# Side-chain swaps in an antibody Fv designed against ribosomal protein uS9

The target is small ribosomal subunit protein uS9 from *Acidovorax ebreus*.

Target sequence: MIGEWNNGTGRRKSSVARVFLKKGSGKITVNGKDIQQYFGRETSIMIAKQPLALTNHVETFDIQINVHGGGESGQAGAARHGITRALIDYDATLKPALSQAGFVTRDAREVERKKVGLHSARRAKQFSKR

Starting Fv, numbered sequentially along each chain: VH: QVQLQESGPGLVKPSETLSLTCTVSGFSISGKYWHWVRQAPGKGLEWLGVIYDKTMTYYNTPFTSRLTISVDTSKNQFSLKLSSVTAADTAVYYCARMKDGYFDHWGQGTLVTVSS VL: EIVLTQSPDFQSVTPKEKVTITCRASQSVSTYLHWYQQKPDQSPKLLIKHASTLASGIPSRFSGSGSGTDFTLTINSLEAEDAATYYCQQSYILLTTFGQGTKLEIK

All structures and binding outcomes described here are computed predictions, not measurements.

## Heavy K99R

Heavy K99R is classified as affinity-neutral in the prediction, so the starting design remains the reference. In CDR-H3, lysine and arginine both only graze target E59, and the swap conserves the charge. Contacts gained elsewhere, including a salt bridge from heavy D53 to target K49, bring no net benefit.

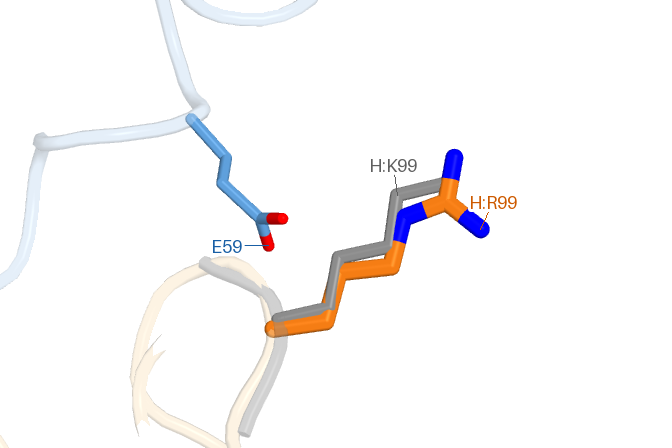
Heavy K99R beside target E59, with the old side chain in gray, the new one in orange and the target in blue. In every panel, a dashed line is a polar contact in that particular model; the text follows the consensus of the predictions, so the two can differ.

## Light Y32K

The predicted consequence of light Y32K for complex formation is a large loss. This CDR-L1 tyrosine hydrogen-bonds to target H57 and D91 and rests against both, as well as target L94. Lysine offers only a salt bridge to target D91. The Fv shifts, and heavy M98 loses its packing against target N56. A complementary charge apparently cannot replace a ring that combines broad packing with a hydrogen-bonding hydroxyl.

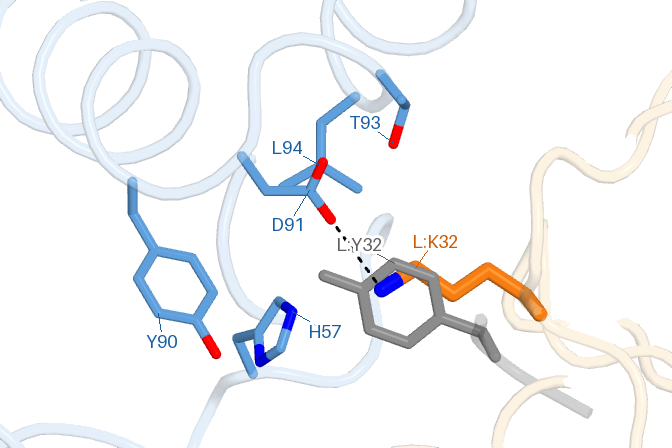
Light Y32K with target H57, Y90, D91, T93 and L94.

## Heavy K32R

With heavy K32R in place, the target is predicted to be engaged about as well as by the reference. In CDR-H1, arginine still lies against target E59 but trades the lysine's salt bridge for a hydrogen bond to the backbone of target S25. The exchange seems roughly even, and the swap is not kept.

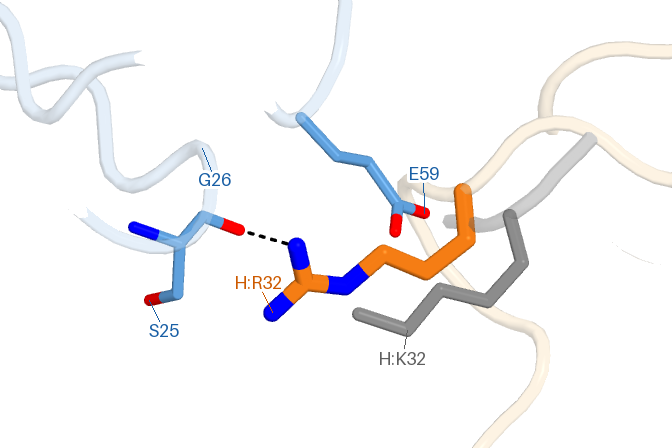
Heavy K32R with target S25, G26 and E59.

## Heavy D100R + light Y32S + light I93S

The heavy D100R + light Y32S + light I93S candidate shows far poorer predicted binding. In the reference, heavy D100 (CDR-H3) hydrogen-bonds to target T60, light Y32 to target H57 and D91, and the backbone of light I93 (CDR-L3) to target N56. The candidate cannot be placed reliably on the target, so its contacts are unknown. Losing the tyrosine plausibly contributes, but the swaps cannot be separated.

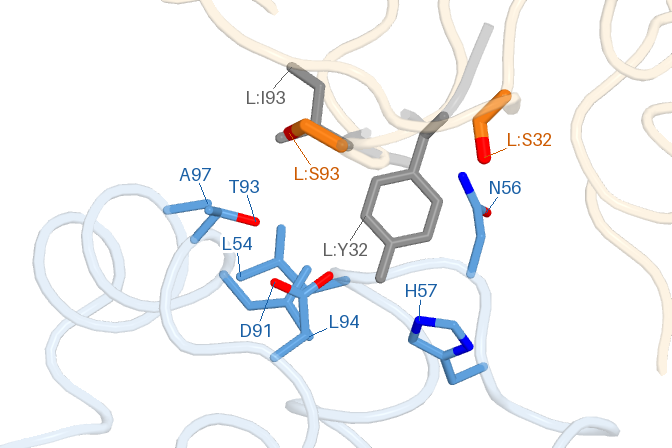
Light Y32S + light I93S with target residues including N56, H57, D91 and L94.

## Heavy Y52M + heavy Y59I + light I93Y

The prediction classifies heavy Y52M + heavy Y59I + light I93Y as affinity-reducing. In CDR-H2, methionine keeps the tyrosine's contact with target V58 but exchanges target K49 for A53. Heavy I59 reaches target G117 and H119 from a previously unengaged position. Light Y93 retains the backbone bond to target N56 and adds packing against target L54 and V116. However, the Fv moves and the salt bridge from heavy K32 to target E59 breaks. The new contacts may not repay this disturbance, and no swap can be blamed alone.

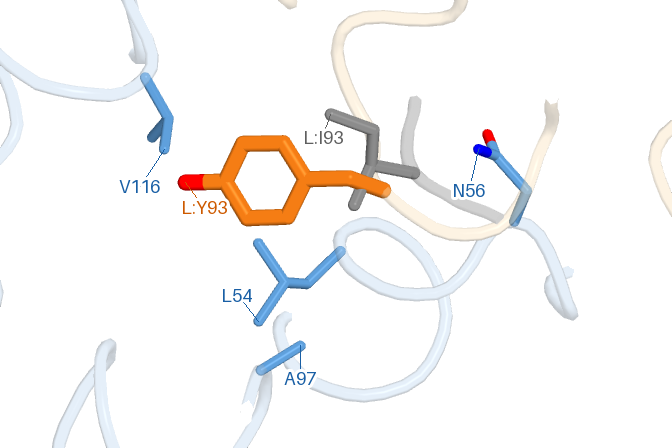
Light I93Y with target L54, N56, A97 and V116.

## Heavy T57D + heavy R97M + light L94N

For heavy T57D + heavy R97M + light L94N, the modelled effect on complex formation is a large loss. Heavy D57 (CDR-H2) engages target Q126, S128 and R130, where threonine has no stable partner. Light N94 (CDR-L3) keeps the leucine's contacts with target L54 and adds target A53. Heavy M97 (CDR-H3), being uncharged, forfeits the arginine's salt bridge to target E59. That is a plausible cause, although no candidate tests it alone.

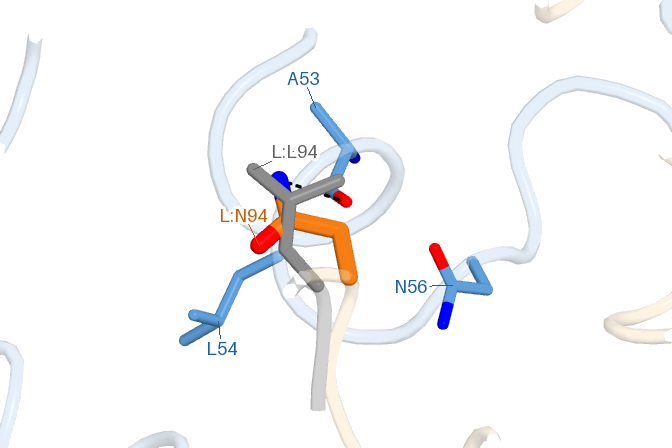
Light L94N with target A53, L54 and N56.

## Light Y32N

With light Y32N in place, modelled engagement is far worse than with the reference. Asparagine keeps none of the tyrosine's contacts with target H57, D91 and L94. The Fv repositions, and light Y92 comes away from target L94 and A97. Together with the lysine result, this suggests that polarity is insufficient here and that the ring helps seat the neighbouring loops.

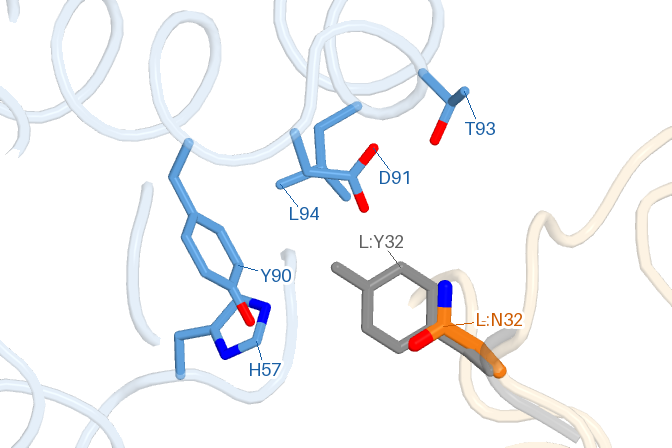
Light Y32N with target H57, Y90, D91, T93 and L94.

## Light S30N

The light S30N candidate shows essentially unchanged predicted binding and is not retained. The CDR-L1 serine touches and hydrogen-bonds to target T93, whereas asparagine hydrogen-bonds to both target T93 and D91. The added bond may be offset by losses elsewhere, including the packing of light Y32 against target L94 and the bond from heavy D100 to target T60.

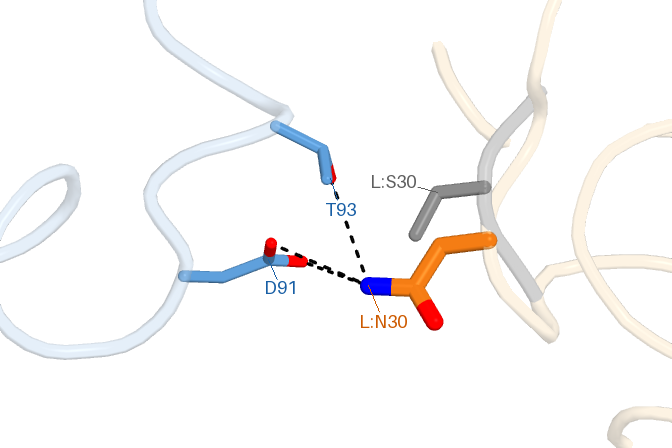
Light S30N with target D91 and T93.

## Light L94H

Light L94H is computed to be affinity-neutral, leaving the reference as it is. Like leucine, histidine sits against target L54 and forms a backbone-to-backbone hydrogen bond with it, an interaction that needs no particular side chain. Its extra packing against R123 and F127 in the target's C-terminal tail gives no evident advantage.

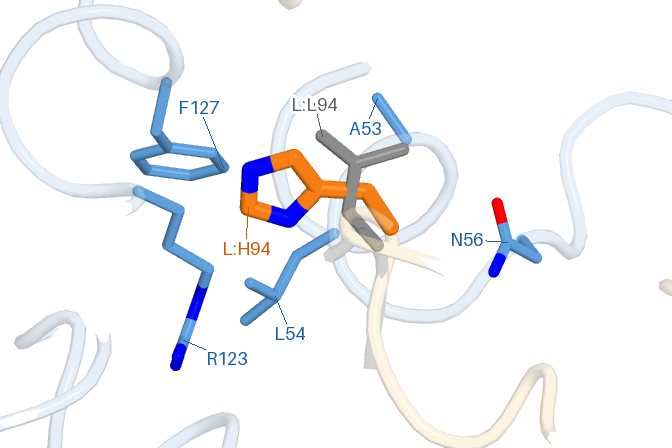
Light L94H with target A53, L54, N56, R123 and F127.

## Heavy S30K + heavy Y33L + heavy T57I

Heavy S30K + heavy Y33L + heavy T57I brings a predicted gain in complex formation, and this candidate becomes the reference. Heavy positions 30 (CDR-H1) and 57 have no persistent target contact before or after. At heavy 33, also in CDR-H1, tyrosine hydrogen-bonds to the backbone of target A53 and lies against target N56 and V58, while leucine keeps only the V58 contact in this model.

The Fv shifts, bringing heavy T55 against target M46 and heavy M56 against target Q50 and A53. The smaller leucine may let CDR-H2 settle onto this helical surface, but the gain can be credited only to the swaps together.

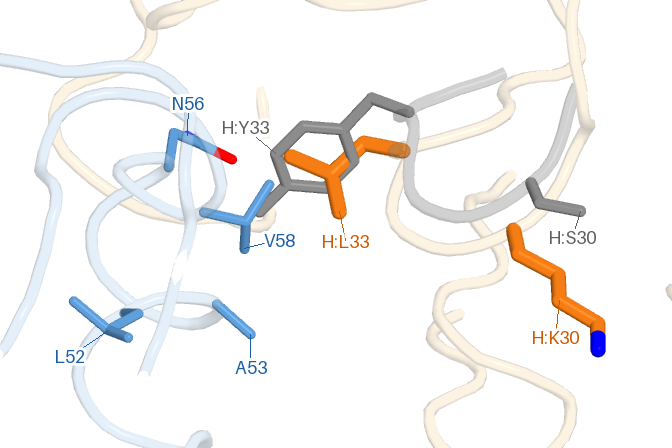
Heavy Y33L + heavy S30K with target L52, A53, N56 and V58.

## Heavy K99R

With heavy K99R added, the target is expected to be engaged about as well as by the new reference, so lysine stays. Either side chain again only brushes target E59. Elsewhere, heavy K54 gains a salt bridge to target E42 while heavy T55 leaves target M46. Neither background reveals a preference between these basic residues.

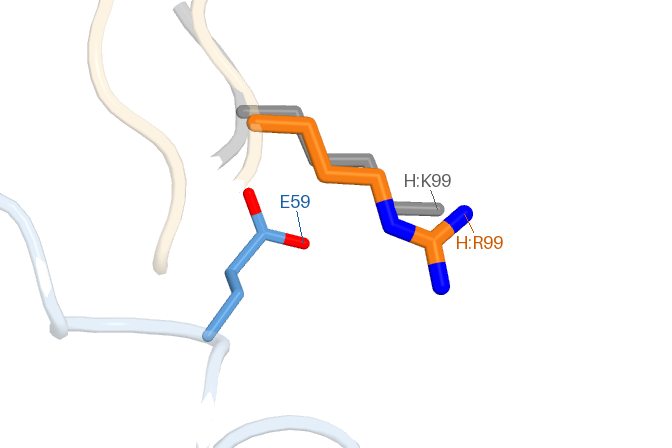
Heavy K99R with target E59.

## Light I93Q

The light I93Q candidate shows far poorer binding in the prediction. The backbone hydrogen bond to target N56 disappears, and glutamine lies against target R122 instead. The Fv is displaced, separating heavy L33 from target V58 and heavy Y52 from target K49. Although isoleucine contacts the target through its backbone, its side chain may help position CDR-L3. The earlier tyrosine, also bulky and largely nonpolar, preserves that bond.

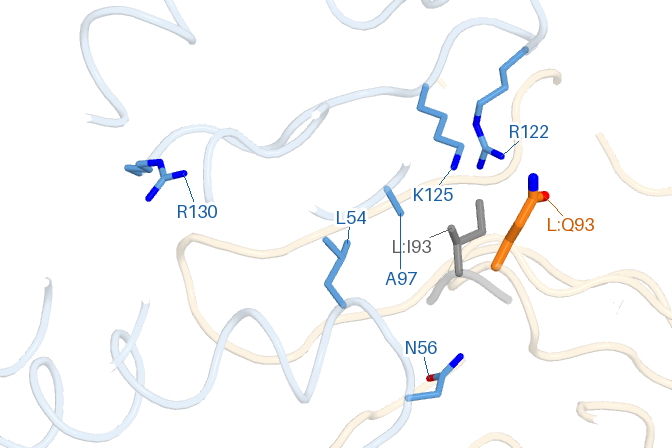
Light I93Q with target L54, N56, A97, R122, K125 and R130.

## Heavy K54Q + light S30H + light Y32M

The computed classification of heavy K54Q + light S30H + light Y32M is strongly affinity-reducing. Heavy 54 (CDR-H2) has no lasting contact with either side chain. Light H30 bonds to target D91 in place of T93. Light M32 touches target N56 but gives up the tyrosine's interactions with target H57, D91 and L94, and the binding geometry changes. The result fits the other replacements of light Y32, though the accompanying swaps may contribute.

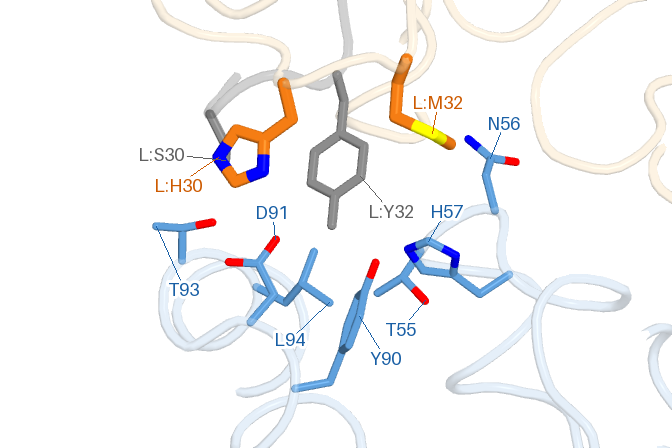
Light Y32M + light S30H with target residues including N56, H57, D91, T93 and L94.

## Heavy D104H

The predicted consequence of heavy D104H is a slight gain in complex formation, and the swap joins the reference. Neither aspartate nor histidine at this CDR-H3 position makes a stable contact with the target, so the contacts do not explain the gain. Removing a negative charge might act indirectly on the loop.

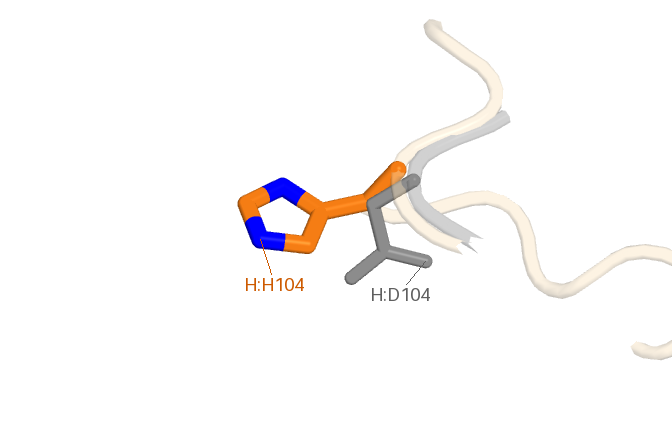
Heavy D104H, with no target residue near enough to be drawn.

## Heavy L33S

With heavy L33S in place, computed engagement roughly matches that of the reference, and leucine is kept. In the current reference it packs against target N56 and V58, whereas serine only skims target E59. CDR-H2 contacts rearrange, with heavy M56 moving from target Q50 and A53 to K49, and heavy Y58 meeting target A53. This may compensate, and it suggests that leucine's own packing is dispensable.

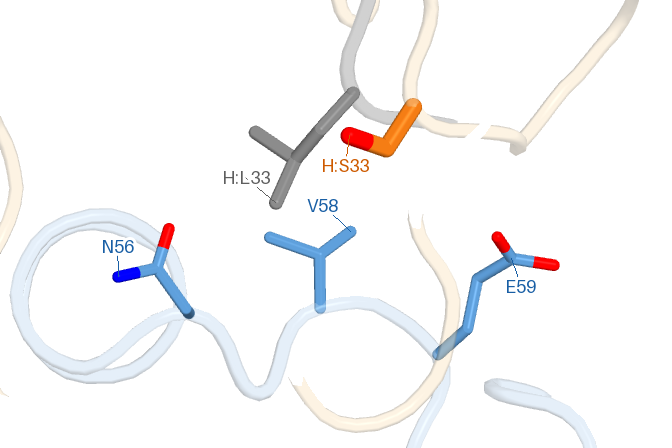
Heavy L33S with target N56, V58 and E59.

## Heavy Y102I

The heavy Y102I candidate shows slightly better predicted binding and becomes the reference. This CDR-H3 position has no consistent target partner as tyrosine or isoleucine. Elsewhere, heavy Y52 loses a contact with target A53, which offers no clear explanation for the improvement.

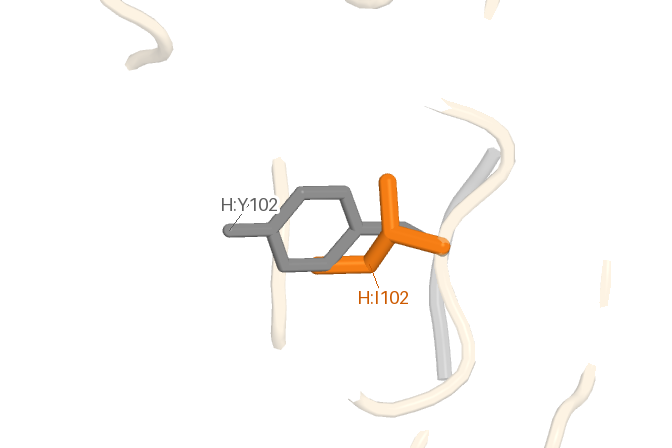
Heavy Y102I, with no target residue close enough to appear.

## Heavy Y52F

Heavy Y52F is predicted to be affinity-reducing and is not adopted. Phenylalanine preserves the ring's packing against target K49 and V58 and adds target A53, but the hydrogen bond to target K49 is gone. Heavy M56 also parts from target M46, and light L94 from target A53. Because the swap removes only a hydroxyl, that group probably matters both as a partner for the lysine and in positioning CDR-H2.

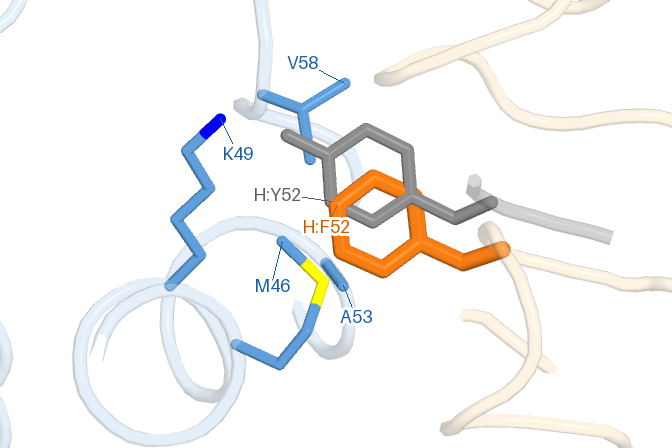
Heavy Y52F with target M46, K49, A53 and V58.

## Heavy S30K + Y33L + T57I + Y102I + D104H

The best design overall carries heavy S30K + Y33L + T57I + Y102I + D104H with an unchanged light chain. Its predicted binding is far better than that of the starting Fv, and its interface is modelled with confidence.

Final Fv: VH: QVQLQESGPGLVKPSETLSLTCTVSGFSIKGKLWHWVRQAPGKGLEWLGVIYDKTMIYYNTPFTSRLTISVDTSKNQFSLKLSSVTAADTAVYYCARMKDGIFHHWGQGTLVTVSS VL: EIVLTQSPDFQSVTPKEKVTITCRASQSVSTYLHWYQQKPDQSPKLLIKHASTLASGIPSRFSGSGSGTDFTLTINSLEAEDAATYYCQQSYILLTTFGQGTKLEIK

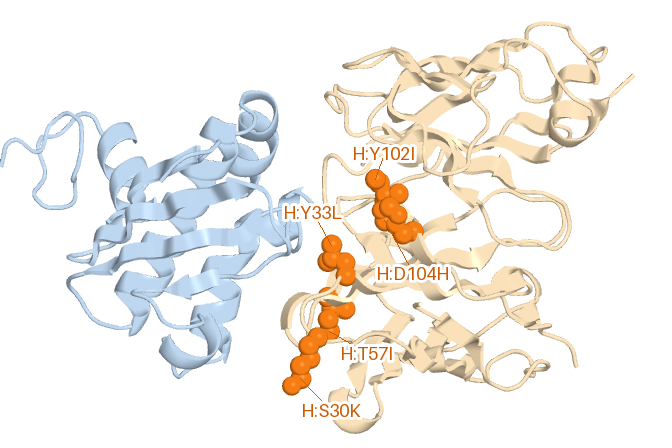
The whole final complex, with the target in pale blue, the Fv in pale orange and the side chains that differ from the start as orange spheres.

The predictions favor a binder that covers target residues from M46 to T60 and from D91 to A97. On the light chain, they favor tyrosine at 32, hydrogen-bonding to target H57 and D91 and packing against target L94, and isoleucine at 93. The backbones of light S91 and I93 hold target N56, while light Y92 covers target T93, L94 and A97. Light 30 and 94 are more tolerant, accepting asparagine and histidine respectively.

On the heavy chain, they favor tyrosine at 52, with its hydroxyl available to target K49, and probably a positive charge at 97 opposite target E59. Heavy M56 lies along the target helix, heavy M98 meets target N56 and heavy D100 bonds to target T60, although none is varied alone. Heavy 33 accommodates leucine or serine. It is the only changed position in steady contact with the target, and the slight gains at heavy 102 and 104 suggest that noncontacting loop residues also deserve attention.

The predictions argue against replacing light Y32, placing glutamine at light 93 or removing the hydroxyl of heavy Y52. They also give no reason to trade these interactions for contacts with the target's C-terminal tail, which appear repeatedly in candidates with no better predicted binding.